Mutating a nanobody against an AAA family ATPase

The target is an AAA family ATPase from Pseudomonadota, possibly a single domain of it.

Target sequence: MVLRNPWRCGKTEMKKQMASNDNDPGPRLGKVNEYLERNFPDFFAEARFHVGDDDYFLYSRFGQYLARSIEQRRAPRSKIYRGFTVLNKMARMSRKDPAVRRMLVSGPLEHLIDAPKARALAMKRLSPVAQGYLESLCE

Starting nanobody, numbered sequentially along the chain: DVQLQASGGGSVQAGGSLRLSCVASQNIFGSSLSGWYRQVPGSQRERVALIQKREIDYAGSVEGRFTISRDNAKNSIYLQMNNLKPEDSAVYYCRADYGNDYWGQGTQVTVSS

The two are predicted to dock like this:
Amino acid sequence: MVLRNPWRCGKTEMKKQMASNDNDPGPRLGKVNEYLERNFPDFFAEARFHVGDDDYFLYSRFGQYLARSIEQRRAPRSKIYRGFTVLNKMARMSRKDPAVRRMLVSGPLEHLIDAPKARALAMKRLSPVAQGYLESLCE
Amino acid sequence: DVQLQASGGGSVQAGGSLRLSCVASQNIFGSSLSGWYRQVPGSQRERVALIQKREIDYAGSVEGRFTISRDNAKNSIYLQMNNLKPEDSAVYYCRADYGNDYWGQGTQVTVSS
């Protein structure tokens, strides 16, 4: 059987939207970016960003890639888990940096929640912090 | 390919309002990240507001004054800018991810004291 209306996936309350700063250029994800580059060269070959790139669009694009990879069975399970490692690293940083939380939620988690197989796998394999953010996108 | 057309800029006095529009040549705004950036000459481009399927993100300097919205039937996103300040003067660019990175041509906003 299908799950009974597990929750309407939609906007949820953002209870602790702490202002990080005024002219926020976005968080610096240096070590996470390095891990992504090392483990996902094919992702970077698919799409190119131009002058003015920031990590918001990079990680939104990565969320699309990851969701597609899971839904279409285009990657081995170990590569998918390395993708979740990227998101778990962001989730760990997000505990101290609300901008990283916003980037994680508004980018990759938005893509995972709408993809049924990817959502199911993420709900099992993401860290508890990231799972909580993903659940908050569902109602 | 996809083209983004930004419009709605202009000159207003501090405290005034403007509404920016970004029209896409095809239906792209409902499925991926999009939004508005702004740039003052000689400075780096600054995130203003981003919109995804469910989540909206605002820069701290504009939160509470600016509102981003989307109308998928019109292939458009909007930025309602209220209580404008001279510091909001910039060229505003819309941006969208649709397999590639797309930018509008920009629209000038000038806020005078």

All structures and outcomes here come from computed predictions of the interface, not from measurements.

After D57R and G99A, how well does this binder bind?

Result: Far less well, according to the prediction. Binder Asp57 in CDR2 pairs with target Arg102. Arginine there pairs with target Asp22 and Asp54 instead, the nanobody shifts, and its Tyr37 loses hold of target Asp54. The charge reversal may drive that shift, though binder position 99 also loses a faint contact. The starting design remains the running best.

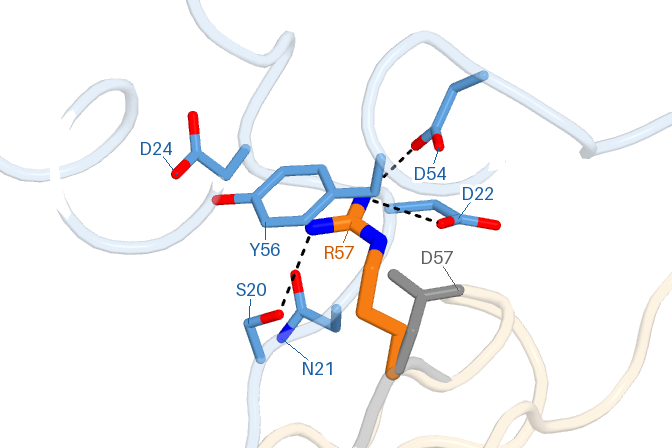
D57R near target Asp22, Asp54 and Tyr56, with the old binder laid onto the new pose (old side chain gray, new orange, target blue). Each close-up shows one of several predicted models, with close polar atoms joined by dashes; the text counts only contacts that most of the models share.

What do S32T, K53F and R54Y do to binding?

Result: They sharply weaken predicted binding, leaving no reliable pose. Binder Lys53 and Arg54 form salt bridges with target Asp114, and Arg54 also reaches target Glu110. Aromatic rings cannot supply those charges, a plausible cause, though binder Ser32's hydrogen bond to target Gln64 is also at stake.

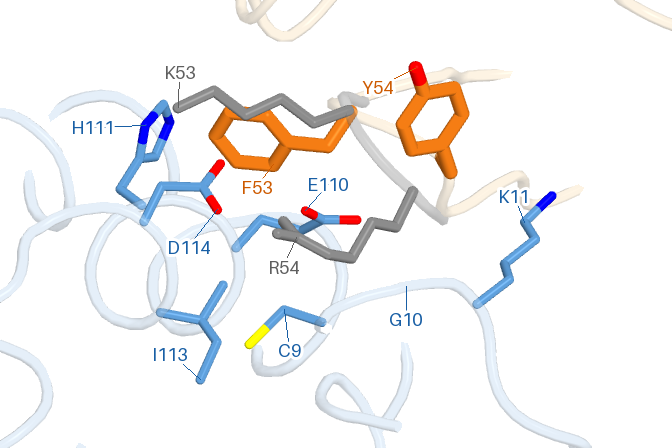
R54Y and K53F laid onto the earlier pose, near target Glu110 and Asp114.

What's the binding outcome of S31Q, D97E and D101S?

Result: A predicted reduction. In the binder's CDR3, the longer Glu97 keeps the salt bridge to target Arg61 but drops the hydrogen bond to target Gln64. Binder Ser101 gives up packing against target Phe49, and binder Arg95 loses its bridge to target Asp54. Position 31 stays peripheral.

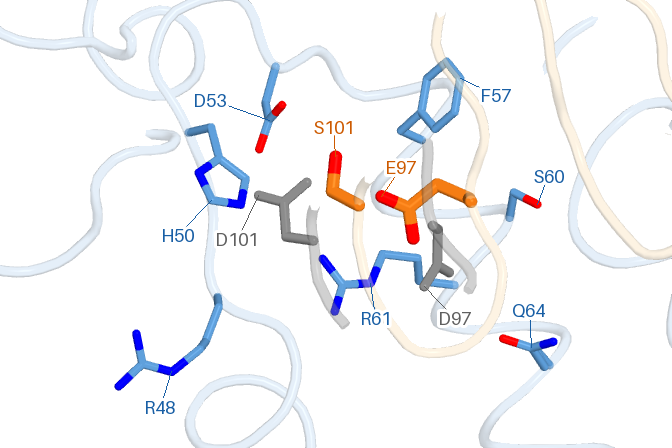
D97E and D101S with target His50, Phe57, Arg61 and Gln64.

True or false: S34R, K53R and R95I strengthen binding to the target.

Result: False; predicted binding gets much weaker, with no dependable placement. Isoleucine cannot reproduce binder Arg95's salt bridge to target Asp54, and arginine at binder position 34 may crowd target Phe57. K53R preserves the charge, but its own effect is not isolated.

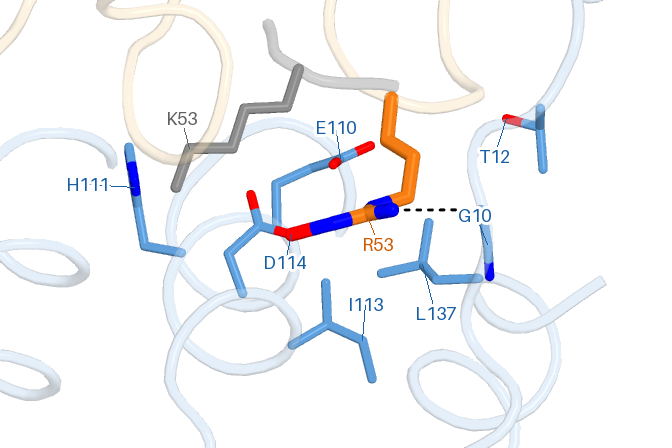
K53R with target Glu110, His111 and Asp114.

Would ordering the S31A, R95G and N100E mutant give me a better binder than I have now?

Result: No, it is expected to be much worse. Binder positions 31 and 100 only graze the target before and after. The likelier culprit is R95G, which removes both the salt bridge to target Asp54 and most of the contact with target Phe57.

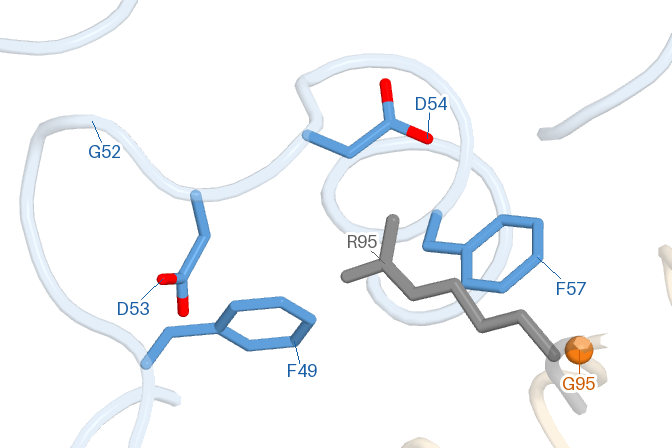
R95G with target Asp54 and Phe57.

After E55Y, G99F and N100G, how well does the nanobody bind?

Result: Much less well in the model, which cannot place it with confidence. Binder Glu55 lies against target Val105, Ser106 and Leu137, while binder Gly99 and Asn100 brush target Arg61. The two new rings may not fit, but there are no trustworthy new contacts to confirm that.

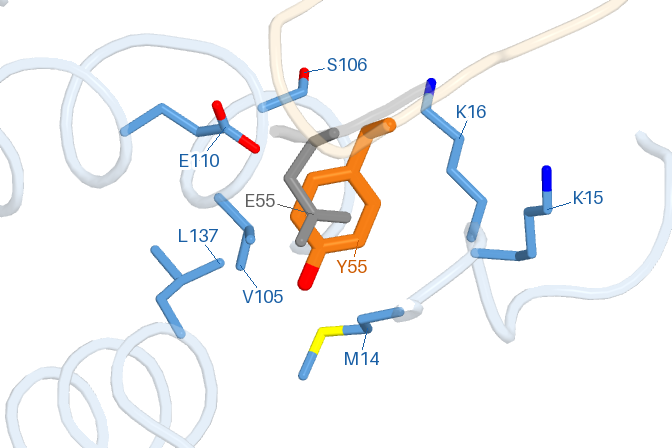
E55Y with target Val105, Ser106, Glu110 and Leu137.

What do L50I, R54K and D57S do to binding?

Result: They greatly weaken computed binding, and no convincing complex emerges. All three alter CDR2 contact residues. Binder Leu50 rests on target Tyr56 and Phe57, binder Arg54 bridges target Glu110 and Asp114, and binder Asp57 meets target Tyr56 and Arg102. Lysine lacks arginine's broad hydrogen-bonding head, and serine offers little packing surface, so several losses may add up.

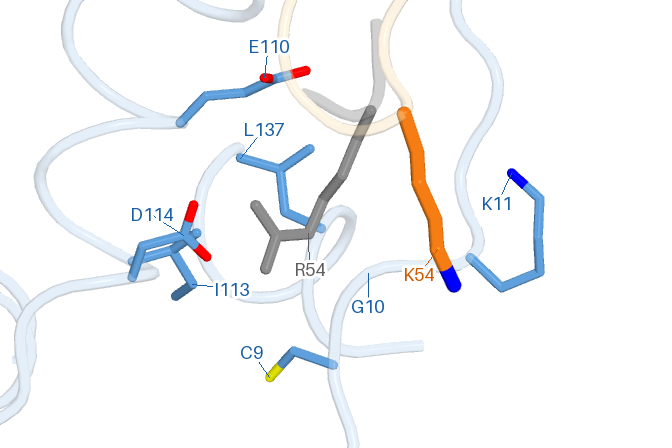
R54K with target Glu110, Asp114 and Leu137.

What's the binding outcome of L50I, G99V and N100D?

Result: A large predicted reduction, with the pose left uncertain. Isoleucine branches closer to the backbone than leucine and may sit poorly against target Tyr56 and Phe57. Valine could also restrict a CDR3 bend that binder Gly99 allows. This mutant cannot separate those possibilities.

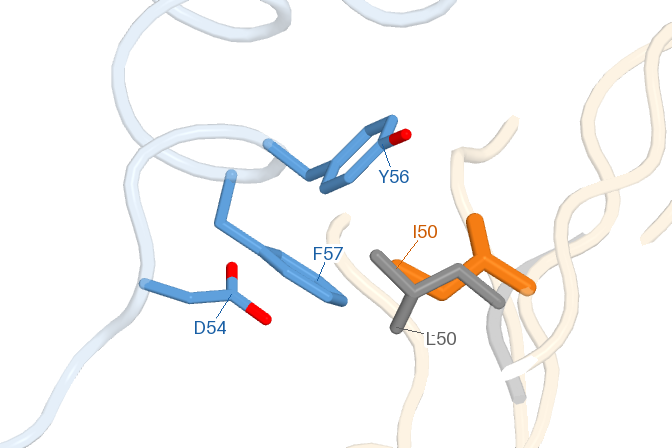
L50I with target Asp54, Tyr56 and Phe57.

True or false: L33A, S34N and L50F strengthen binding.

Result: False; modelled binding falls steeply. Binder Leu33 in CDR1 covers target Tyr56, Phe57 and Ser60, whereas alanine reaches only Phe57. Binder Phe50 still meets both target rings, but binder Arg95 loses its bridge to target Asp54. A larger side chain at one spot apparently does not make up for a smaller one nearby.

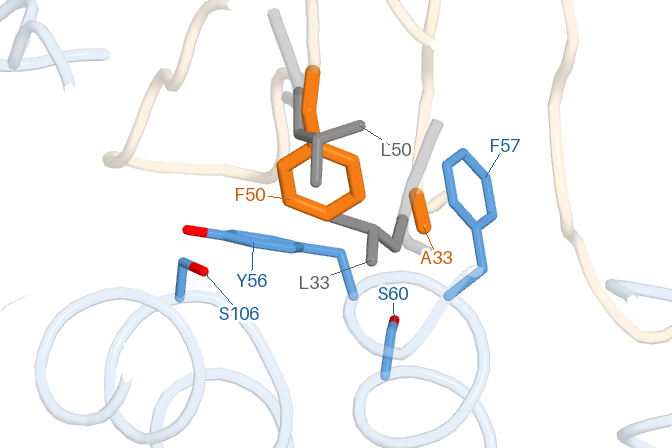
L33A and L50F with target Tyr56, Phe57 and Ser60.

Would ordering I56D, D57I and N100E give me a better binder?

Result: Yes, a better predicted binder, and it becomes the running best. Binder Ile57 keeps the packing against target Tyr56 without the salt bridge to target Arg102, so that bridge appears dispensable. Binder Asp56 makes no lasting contact, and binder Glu100 only skims target Arg61.

The gains appear elsewhere. Binder Arg47 pairs with target Asp54, binder Ser32 hydrogen-bonds to target Ser60, and the backbone of binder Gly99 bonds to target Arg61. A hydrophobic residue at 57 may seat the nanobody better, though no single mutation can take the credit. N100E also appeared alongside R95G, which adds to the suspicion that losing arginine caused that earlier drop.

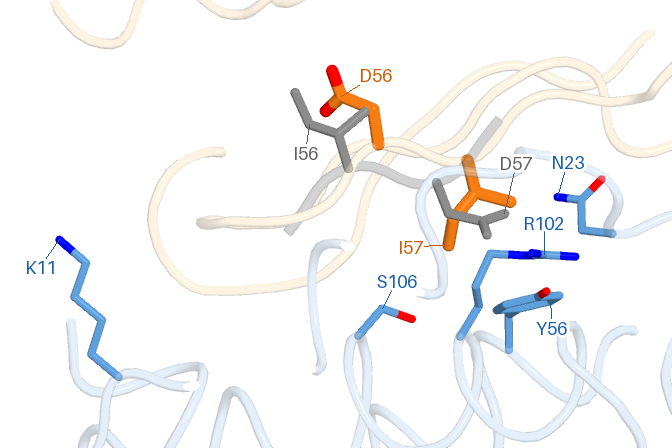
D57I and I56D with target Tyr56, Arg102 and Ser106.

After L33Y, S34L and G99M, how well does this new running best bind?

Result: Far less well by prediction, with no credible docked arrangement. Both CDR1 mutations add bulk beside target Phe57 and may overfill the space. Methionine could also disturb the backbone hydrogen bond from binder Gly99 to target Arg61.

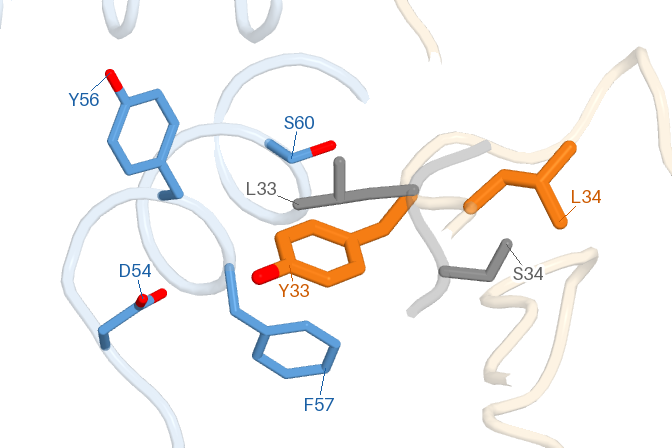
L33Y and S34L with target Tyr56, Phe57 and Ser60.

What do E55N and A96I do to binding?

Result: They strengthen predicted binding, and both join the running best. Binder position 55 trades packing against target Val105 and Ser106 for backbone and side-chain hydrogen bonds to target Glu110. A compact, neutral amide plausibly suits this acidic neighbour better than glutamate or bulky tyrosine. Binder Ile96, like the alanine, hardly reaches target Phe57, but could act indirectly.

Elsewhere, binder Ile57, Tyr58 and Asp97 gain contacts with target Ser106, Ser20 and Val51, respectively. Hydrogen bonds to target Ser60 and Gln64 disappear, suggesting that they are not essential.

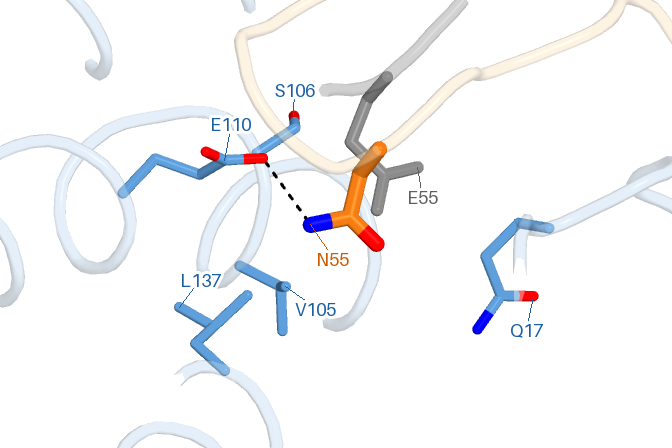
E55N with target Val105, Ser106 and Glu110.

What's the binding outcome of K53R and R54K?

Result: A large computed reduction, despite the unchanged charge. Binder Arg53 still pairs with target Asp114, but binder Lys54 keeps none of arginine's contacts with target Glu110, Asp114 and Leu137. Binder Asn55 also loses its backbone bond to target Glu110. Position 54 seems to need arginine's shape as well as its charge.

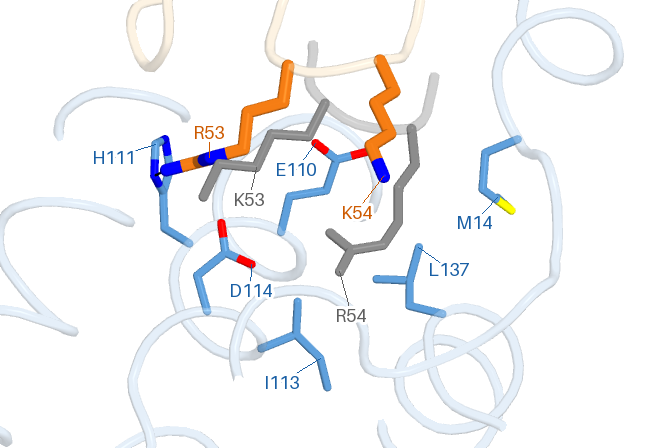
R54K and K53R with target Glu110, Asp114 and Leu137.

True or false: S31R and D97S strengthen binding.

Result: False; binding is predicted to be far weaker. At binder position 97, serine turns the salt bridge with target Arg61 into a hydrogen bond and no longer rests against target Val51. Binder position 31 remains marginal, so the missing carboxylate is the likelier explanation.

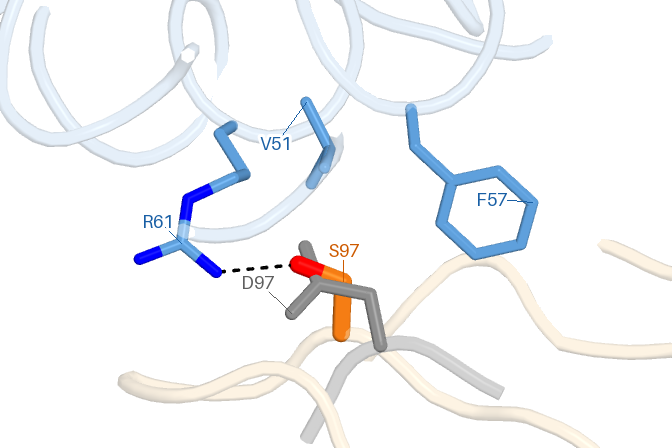
D97S with target Val51, Phe57 and Arg61.

Would ordering D56Y and R95L give me a better binder than I have now?

Result: No, the prediction is much worse. Binder Leu95 still touches target Phe57, but loses arginine's salt bridge to target Asp54 and its hydrogen bond to the backbone of target Val51. The pose shifts, and binder Arg47 lets go of target Asn23 and Asp24. Binder Tyr56 finds no stable partner. As with isoleucine and glycine at 95, losing the charged group probably matters most.

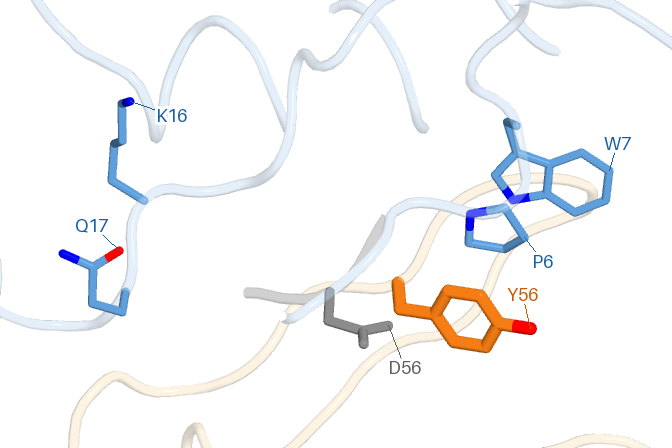
D56Y with target Pro6, Trp7, Lys16 and Gln17.

The best design overall carries E55N, I56D, D57I, A96I and N100E. It is predicted to bind far better than the start, with a confidently modelled interface.

Final sequence: DVQLQASGGGSVQAGGSLRLSCVASQNIFGSSLSGWYRQVPGSQRERVALIQKRNDIYAGSVEGRFTISRDNAKNSIYLQMNNLKPEDSAVYYCRIDYGEDYWGQGTQVTVSS

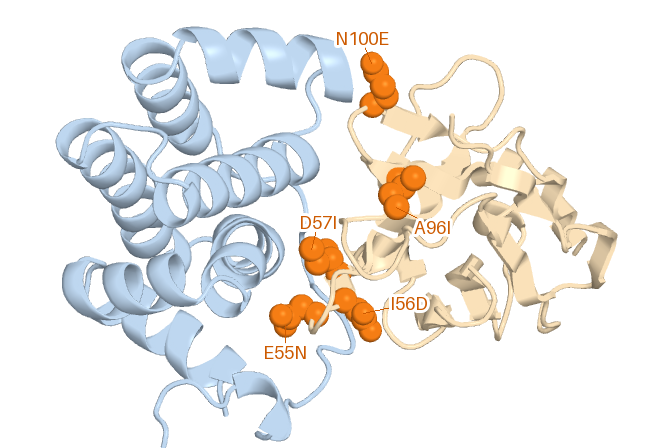
The final complex, with the target pale blue, the binder pale orange and side chains that differ from the start as orange spheres.

So what does this target want from a binder? The predictions favor medium-sized hydrophobic side chains around its helical Tyr56 and Phe57, supplied by binder Leu33, Leu50 and Ile57. Matched charges surround that core. Binder Arg47 meets target Asp24 and Asp54, binder Arg95 also meets target Asp54, and binder Asp97 meets target Arg61. The binder's framework Tyr37 adds a hydrogen bond to target Asp54. At the target's acidic Glu110 and Asp114, the favored binder arrangement is lysine at 53, arginine at 54 and neutral asparagine at 55.

The predictions argue against removing the charge at binder positions 95 or 97, exchanging Arg54 even for lysine, putting arginine at 57, reshaping Leu33 or Leu50, enlarging Ser34, or replacing Gly99, whose backbone bonds to target His50 and Arg61 in the final design. Every mutant combines mutations, so these preferences remain inferences, best supported where losses recur, as at binder Arg54 and Arg95.